Varying a nanobody against L-fucose mutarotase

The starting design is a 125-residue nanobody that lies across helices and loops of bacterial L-fucose mutarotase, with its CDR3 loop reaching in to the target's strands.

Target sequence: MRYALALDLVDDAQRIFDYEKAHEKIWPEVRDHLLSHGVTGMEIYRLGTRLFMVIEVDPAVYDAQAMAQASASNPVIVRWETLMWTYQVPTPWTPAGEKWVAMQRIFDLASQA

Starting design: DVQLVESGGGLVQAGGSLRLSCAASGFTVGKYIMYWGRQAPGKGREWVSGIAAFDDWAAYASSVKGRFTISRDNAKNTLYLQMNNLKPEDTALYYCAKAPPGLLYYLAGGGRGYWGQGTQVTVSS

Co-folded model of the target and the binder:
Amino acid sequence: MRYALALDLVDDAQRIFDYEKAHEKIWPEVRDHLLSHGVTGMEIYRLGTRLFMVIEVDPAVYDAQAMAQASASNPVIVRWETLMWTYQVPTPWTPAGEKWVAMQRIFDLASQA
Amino acid sequence: DVQLVESGGGLVQAGGSLRLSCAASGFTVGKYIMYWGRQAPGKGREWVSGIAAFDDWAAYASSVKGRFTISRDNAKNTLYLQMNNLKPEDTALYYCAKAPPGLLYYLAGGGRGYWGQGTQVTVSS
């Protein structure tokens, strides 16, 4: 199962550099949390200040509510999120109070007859 | 109802200090990641400091690190931002925010974050 999400970075060269630097080797606890909850792939792309994230999950393992609850009670994940917010901003289309927002898939070649 | 009310802004000369307060209601500030953000004229919103839910671990944007200190008082349900050595580039509308829960909460369809109306900080040279 695959999801596509959008987010922006603060338009500041140092914060963009720091964000990318932080993703060269993420904290092991963050990696372990993602993998243990069934995230099988994750890629983040940047163009200017816009980020695009693609997440793949194993539907037999992944439970979005359980993962969100576990991350909210894990101090290291909470610290990672605290740090990440200092680089990130919502997009102009992100609902108030939200961060990463799901993108609508408007085309899938596999569904074409 | 979640409500966040910022106060403590004003006009201050460069090099001066201000302490912002954010009175919260409808939730317990100690149980959530809390943030201070700002929006300068003609610029987008940015988060400048955050404080973690469990152990008050704090993160800062490089532009304010060493000058700003985030804290909270759980008994008063209030978030603070101590701003020292203020610079003209710190001029902005400052607002506090409650972060959404969890790392990938947006896939769960769960809770949203919230922010207040903000308090203006103007730093004159």
């Amino acid at each position: 199962m695959r999801y596509a999400l959008a987010l922006d970075l603060v338009d500041d060269a140092q914060r963009i550099f720091d964000y990318e630097k932080a993703h060269e080797k993420i904290w092991p606890e963050v990696r372990d949390h993602l993998l243990s909850h069934g995230v099988t792939g994750m890629e983040i792309y940047r163009l200017g200040t816009r980020l695009f994230m693609v997440i793949e999950v194993d539907p037999a393992v992944y439970d979005a509510q359980a993962m969100a609850q576990a991350s909210a009670s894990n101090p290291v994940i909470v610290r990672w999120e605290t740090l990440m917010w200092t680089y990130q901003v919502p997009t102009p289309w992100t609902p108030a109070g939200e961060k990463w927002v799901a993108m609508q898939r408007i085309f899938d070649l596999a569904s074409q007859a | 109802d979640v409500q966040l009310v910022e106060s403590g802004g004003g006009l201050v000369q460069a090099g001066g200090s201000l302490r912002l307060s954010c009175a919260a209601s409808g939730f317990t500030v100690g149980k959530y990641i809390m943030y201070w953000g700002r929006q300068a004229p003609g610029k987008g919103r940015e988060w400048v400091s955050g404080i973690a839910a469990f152990d008050d671990w704090a993160a800062y944007a490089s532009s304010v690190k060493g000058r700003f200190t985030i804290s909270r008082d759980n008994a008063k349900n209030t978030l603070y931002l101590q701003m020292n050595n203020l610079k003209p580039e710190d001029t902005a509308l400052y607002y506090c925010a409650k972060a959404p829960p969890g790392l990938l909460y947006y896939l769960a369809g769960g809770g949203r974050g919230y922010w207040g109306q903000g308090t203006q900080v103007t730093v004159s040279s």

No binding has been measured; every structure and outcome here is a computed prediction. Numbering runs sequentially along each chain, without an antibody scheme.

The binder's Ile33, Tyr35, Trp57 and Ala59 gather around the target helix carrying Thr82. Its Asp55 and Glu46 form salt bridges with target Arg79 and Arg15, respectively. Each design below edits the parent, meaning the best binder so far, and is compared with it.

Changing tyrosine 106 to arginine seems to leave predicted affinity intact. The CDR3 tyrosine rests against target Leu5, Met53 and Trp100, whereas arginine finds no stable partner. Those hydrophobic contacts appear dispensable here, and the parent stays.

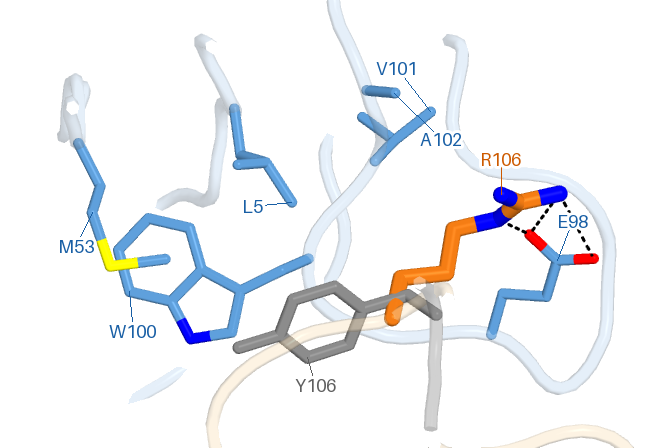
Tyrosine 106 (gray) to arginine (orange), with target residues including Leu5, Met53 and Trp100 in blue. Only one of the repeated predictions is pictured each time, with dashes for its possible hydrogen bonds; the discussion ignores those that don't recur across predictions.

Modeling suggests that, upon changing tryptophan 57 to phenylalanine, the binder retains its affinity. The smaller CDR2 ring keeps target Arg79 and Thr82 but no longer reaches Trp27 or Leu83. Two framework contacts also go, at no evident cost. The edit is not kept.

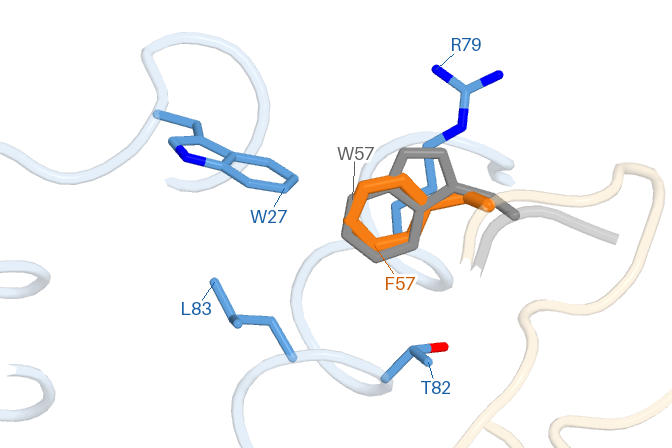
Tryptophan 57 to phenylalanine, beside target Trp27, Arg79, Thr82 and Leu83.

Predicted affinity following the edit of arginine 112 to lysine turns out about unchanged. Both positive side chains only graze the target's Ala96 to Glu98 loop from CDR3, so there is probably little to gain or lose. The parent stands.

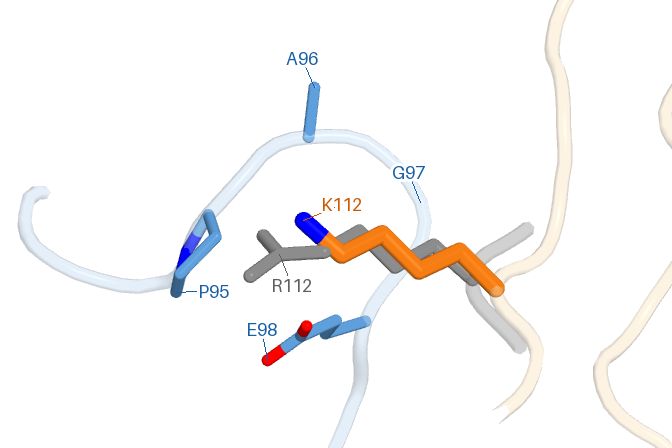
Arginine 112 to lysine, near target Ala96, Gly97 and Glu98.

After changing phenylalanine 54 to methionine and tyrosine 105 to serine, the binder is predicted to bind tighter. In CDR2, the phenylalanine only brushes target Ala72, while flexible methionine settles against Ser73, Pro75 and Val78. In CDR3, serine trades a hydrogen bond to the target's Lys99 backbone for contact with Ala68. Either edit could be responsible, and both enter the new parent.

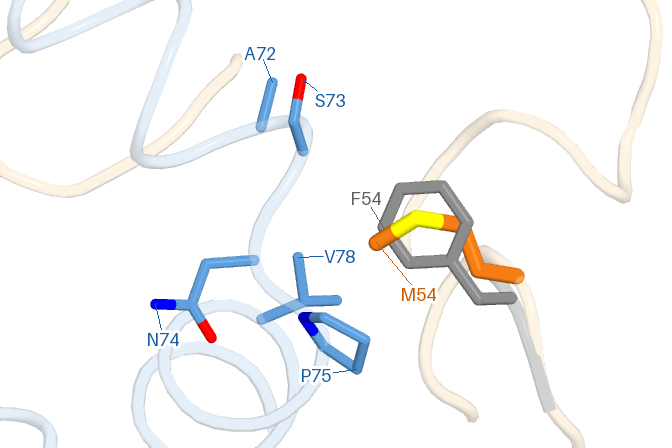
Phenylalanine 54 to methionine, with target Ser73, Pro75 and Val78.

Changing isoleucine 33 to threonine and aspartate 55 to serine seems to diminish predicted affinity sharply. Threonine in CDR1 gives up most of isoleucine's packing against target Val78, Glu81 and Thr82, and neutral serine in CDR2 loses the salt bridge to target Arg79. Both losses plausibly matter, and the pair is dropped.

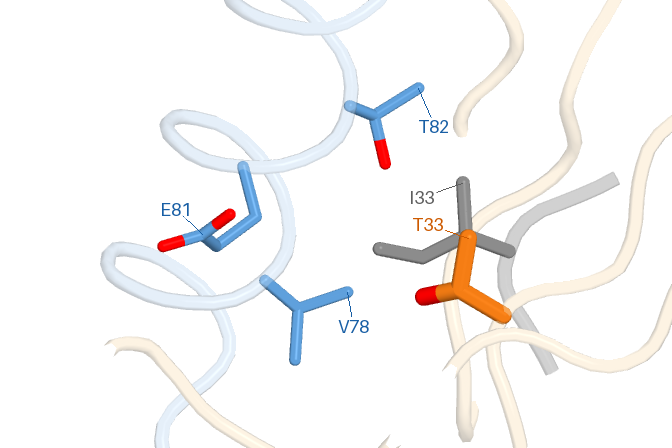
Isoleucine 33 to threonine, facing target Val78, Glu81 and Thr82.

Modeling suggests that, upon changing tryptophan 57 to phenylalanine in the current parent, the binder loses affinity. Target Trp27 and Leu83 again fall out of reach. The contacts do not explain why this costs more than before. Tryptophan stays.

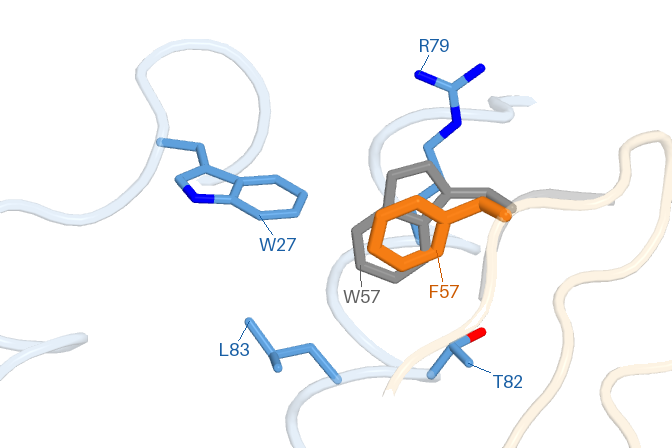
Tryptophan 57 to phenylalanine, among target Trp27, Arg79, Thr82 and Leu83.

Computed affinity following the edits glycine 102 to valine and leucine 104 to tryptophan turns out much lower. Valine adds contacts with target Ser71, Ile77 and Glu81, while position 104 shifts from target Met67 to Ala64. Added bulk or the loss of glycine's flexibility may strain CDR3, and neither edit is kept.

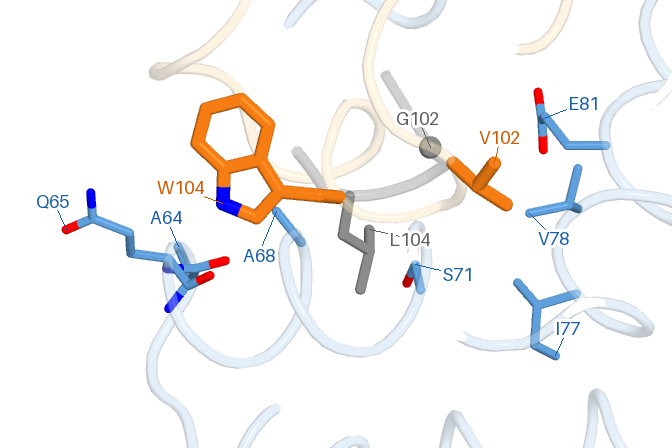
Glycine 102 to valine and leucine 104 to tryptophan, near target Ala64, Ser71, Ile77 and Glu81.

After changing methionine 54 to alanine and tyrosine 106 to leucine, the binder is expected to bind more loosely. Alanine falls short of target Ser73, Pro75 and Val78. Leucine holds target Leu5 and Trp100 but releases Val101 and Ala102. Thinning two patches at once may be the cost, and the parent remains.

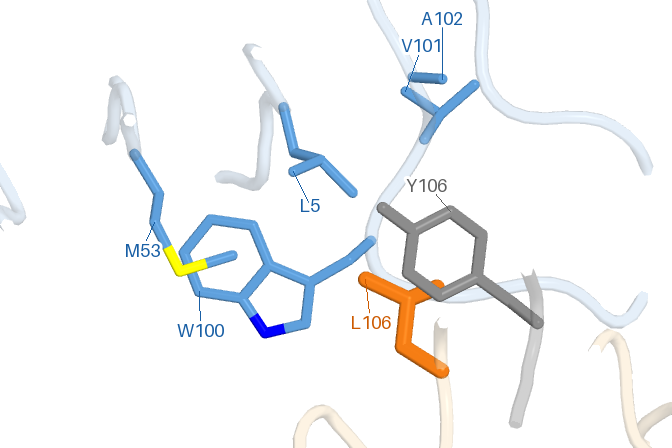
Tyrosine 106 to leucine, with target Leu5, Trp100, Val101 and Ala102.

Changing tyrosine 35 to aspartate seems to diminish modeled affinity greatly. The CDR1 tyrosine lies against target Thr82 and Trp85 and hydrogen-bonds to the backbone of Glu81 and Thr82. The variant cannot be placed reliably, so its contacts are unknown, but burying a negative charge near target Glu81 is probably unfavorable. It is discarded.

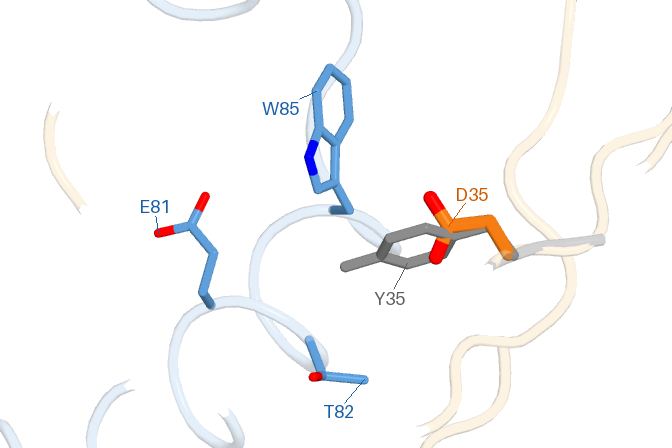
Tyrosine 35 to aspartate, overlaid on the parent's pose beside target Glu81, Thr82 and Trp85.

Modeling suggests that, upon changing tryptophan 57 to phenylalanine and glycine 113 to serine, the binder loses a great deal of affinity. Phenylalanine again misses target Trp27 and Leu83, while the CDR3 serine keeps a backbone hydrogen bond to target Gly97 and adds packing there. Binder Tyr35 also stops leaning on target Thr82, though other contacts appear. Why the pair fares worse than phenylalanine alone is unclear, and the parent stays.

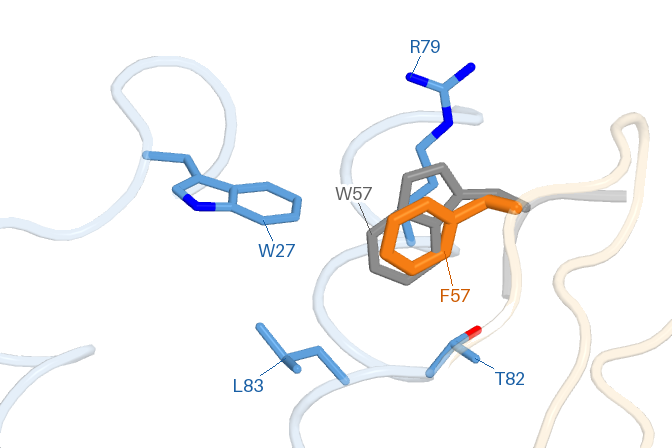
Tryptophan 57 to phenylalanine, shown with target Trp27, Arg79, Thr82 and Leu83.

Predicted affinity following the edits tyrosine 35 to leucine and leucine 104 to phenylalanine turns out higher. Binder Leu35 forfeits the tyrosine's hydrogen bonds but keeps hydrophobic contact with target Trp85. Position 104, previously against target Met67 alone, now also meets His33, Leu34, Ser71, Ile77 and Glu81. That broader fit may outweigh the lost bonds, although neither edit is tested alone. This design becomes the parent.

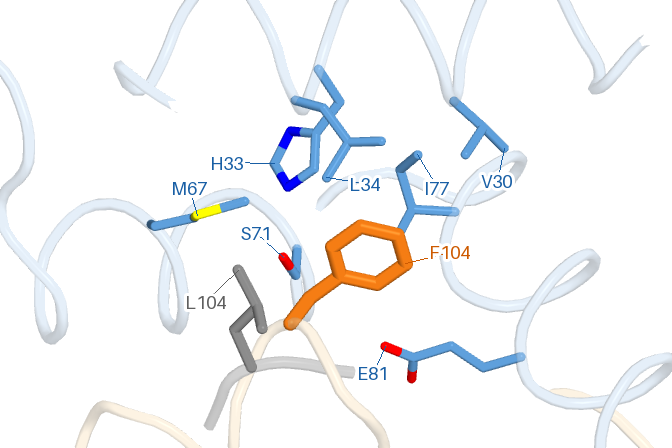
Leucine 104 to phenylalanine, among target His33, Leu34, Met67, Ser71, Ile77 and Glu81.

After changing methionine 54 to asparagine, the binder is predicted to bind much as before. Packing against target Ser73 and Val78 gives way to a glancing touch on Ala72, so methionine's contacts appear inessential in this parent. With nothing gained, methionine remains.

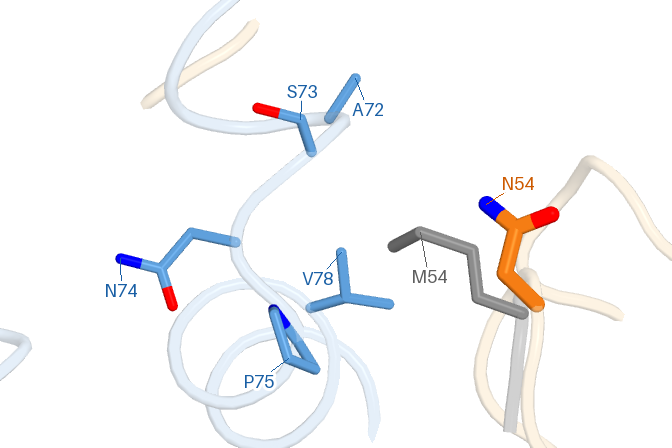
Methionine 54 to asparagine, near target Ala72, Ser73 and Val78.

Changing leucine 35 to tyrosine and alanine 52 to histidine seems to diminish predicted affinity severely. No dependable pose emerges. Earlier parents accommodate Tyr35, so suspicion falls on histidine crowding the spot where the small CDR2 alanine skims target Val78, Arg79 and Thr82. That remains an inference, and both edits are dropped.

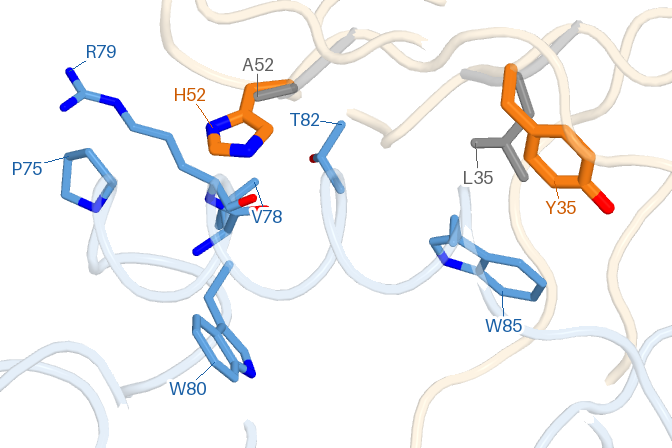
Leucine 35 to tyrosine and alanine 52 to histidine, overlaid on the parent's pose near target Val78, Arg79, Thr82 and Trp85.

Modeling suggests that, upon changing glycine 102 to arginine and serine 105 to arginine, the binder loses affinity. Neither position engages the target much in the parent. Binder Arg102 now touches target Ala68, and binder Arg105 forms a salt bridge with target Glu98. These gains may not repay the cost of confining two long, charged side chains. The parent stands.

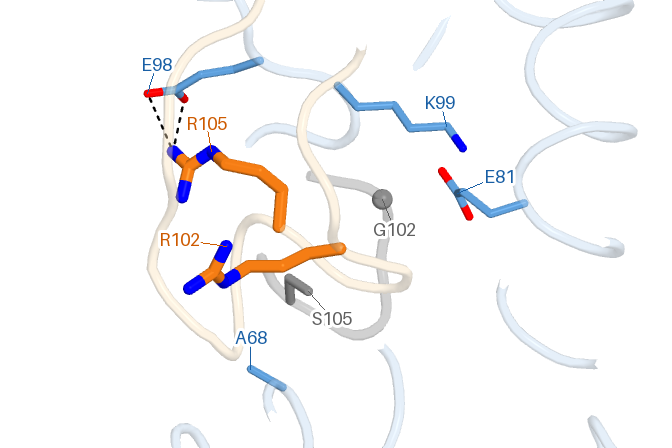
Glycine 102 and serine 105 each to arginine, with target Ala68, Glu81, Glu98 and Lys99.

Computed affinity following the edits aspartate 55 to glutamate and alanine 59 to glycine turns out far lower. The salt bridge to target Arg79 survives, but glycine lacks the methyl group that sits against target Thr82 and Leu83. Lost packing, a looser CDR2 backbone or the longer acid could each contribute. Neither edit is kept.

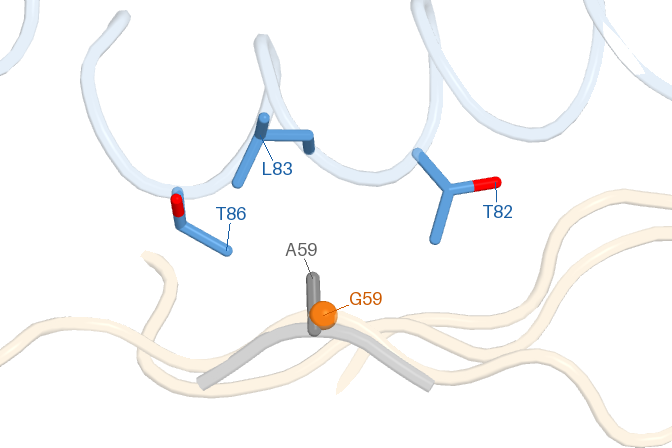
Alanine 59 to glycine, facing target Thr82, Leu83 and Thr86.

After changing glycine 113 to serine alone, the binder is predicted to bind tighter. Serine preserves the backbone hydrogen bond to target Gly97 and nestles against that residue. Elsewhere, binder Ala52, Met54 and Pro101 gain contacts while several CDR3 contacts go. Serine makes the same local contacts in the earlier, much poorer design with Phe57, so its benefit probably depends on the surrounding sequence. The edit is carried forward.

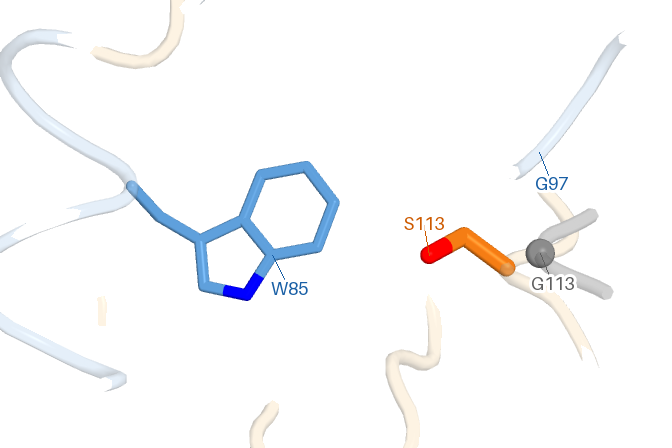
Glycine 113 to serine, with target Trp85 and Gly97.

This design is the best overall and is predicted to bind far better than the start. It carries tyrosine 35 to leucine, phenylalanine 54 to methionine, leucine 104 to phenylalanine, tyrosine 105 to serine and glycine 113 to serine.

Final design: DVQLVESGGGLVQAGGSLRLSCAASGFTVGKYIMLWGRQAPGKGREWVSGIAAMDDWAAYASSVKGRFTISRDNAKNTLYLQMNNLKPEDTALYYCAKAPPGLFSYLAGGGRSYWGQGTQVTVSS

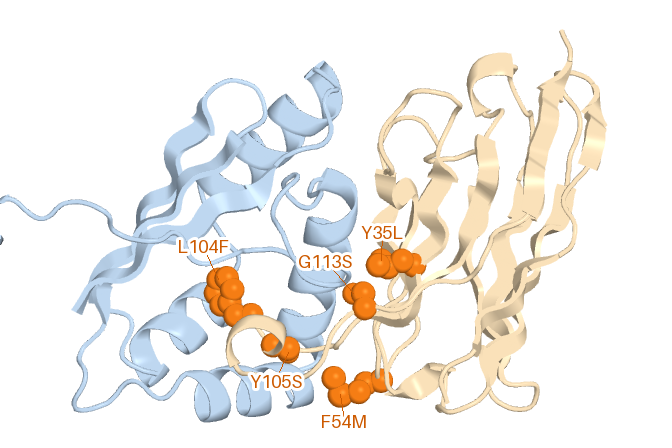
The final complex, with the target pale blue, the binder pale orange and side chains that differ from the start as orange spheres.

The predictions favor a binder that closely covers the target helix from Val78 to Trp85. On the binder, that means hydrophobic residues at 33 and 35, tryptophan at 57, alanines at 52 and 59, and aspartate at 55 opposite target Arg79, though several of these preferences rest on paired edits. In CDR3, they favor serine at 113 alongside Leu35, Trp57 and Phe104. That phenylalanine ends up against target Met42, Met53 and Trp100, so its exact seat is uncertain. Binder positions 54, 106 and 112 each tolerate a single substitution.

The predictions disfavor aspartate at binder position 35, designs that enlarge Ala52 or Gly102, and most trimming of side chains facing the helix. Extra contacts alone, even a new salt bridge, do not ensure higher predicted affinity.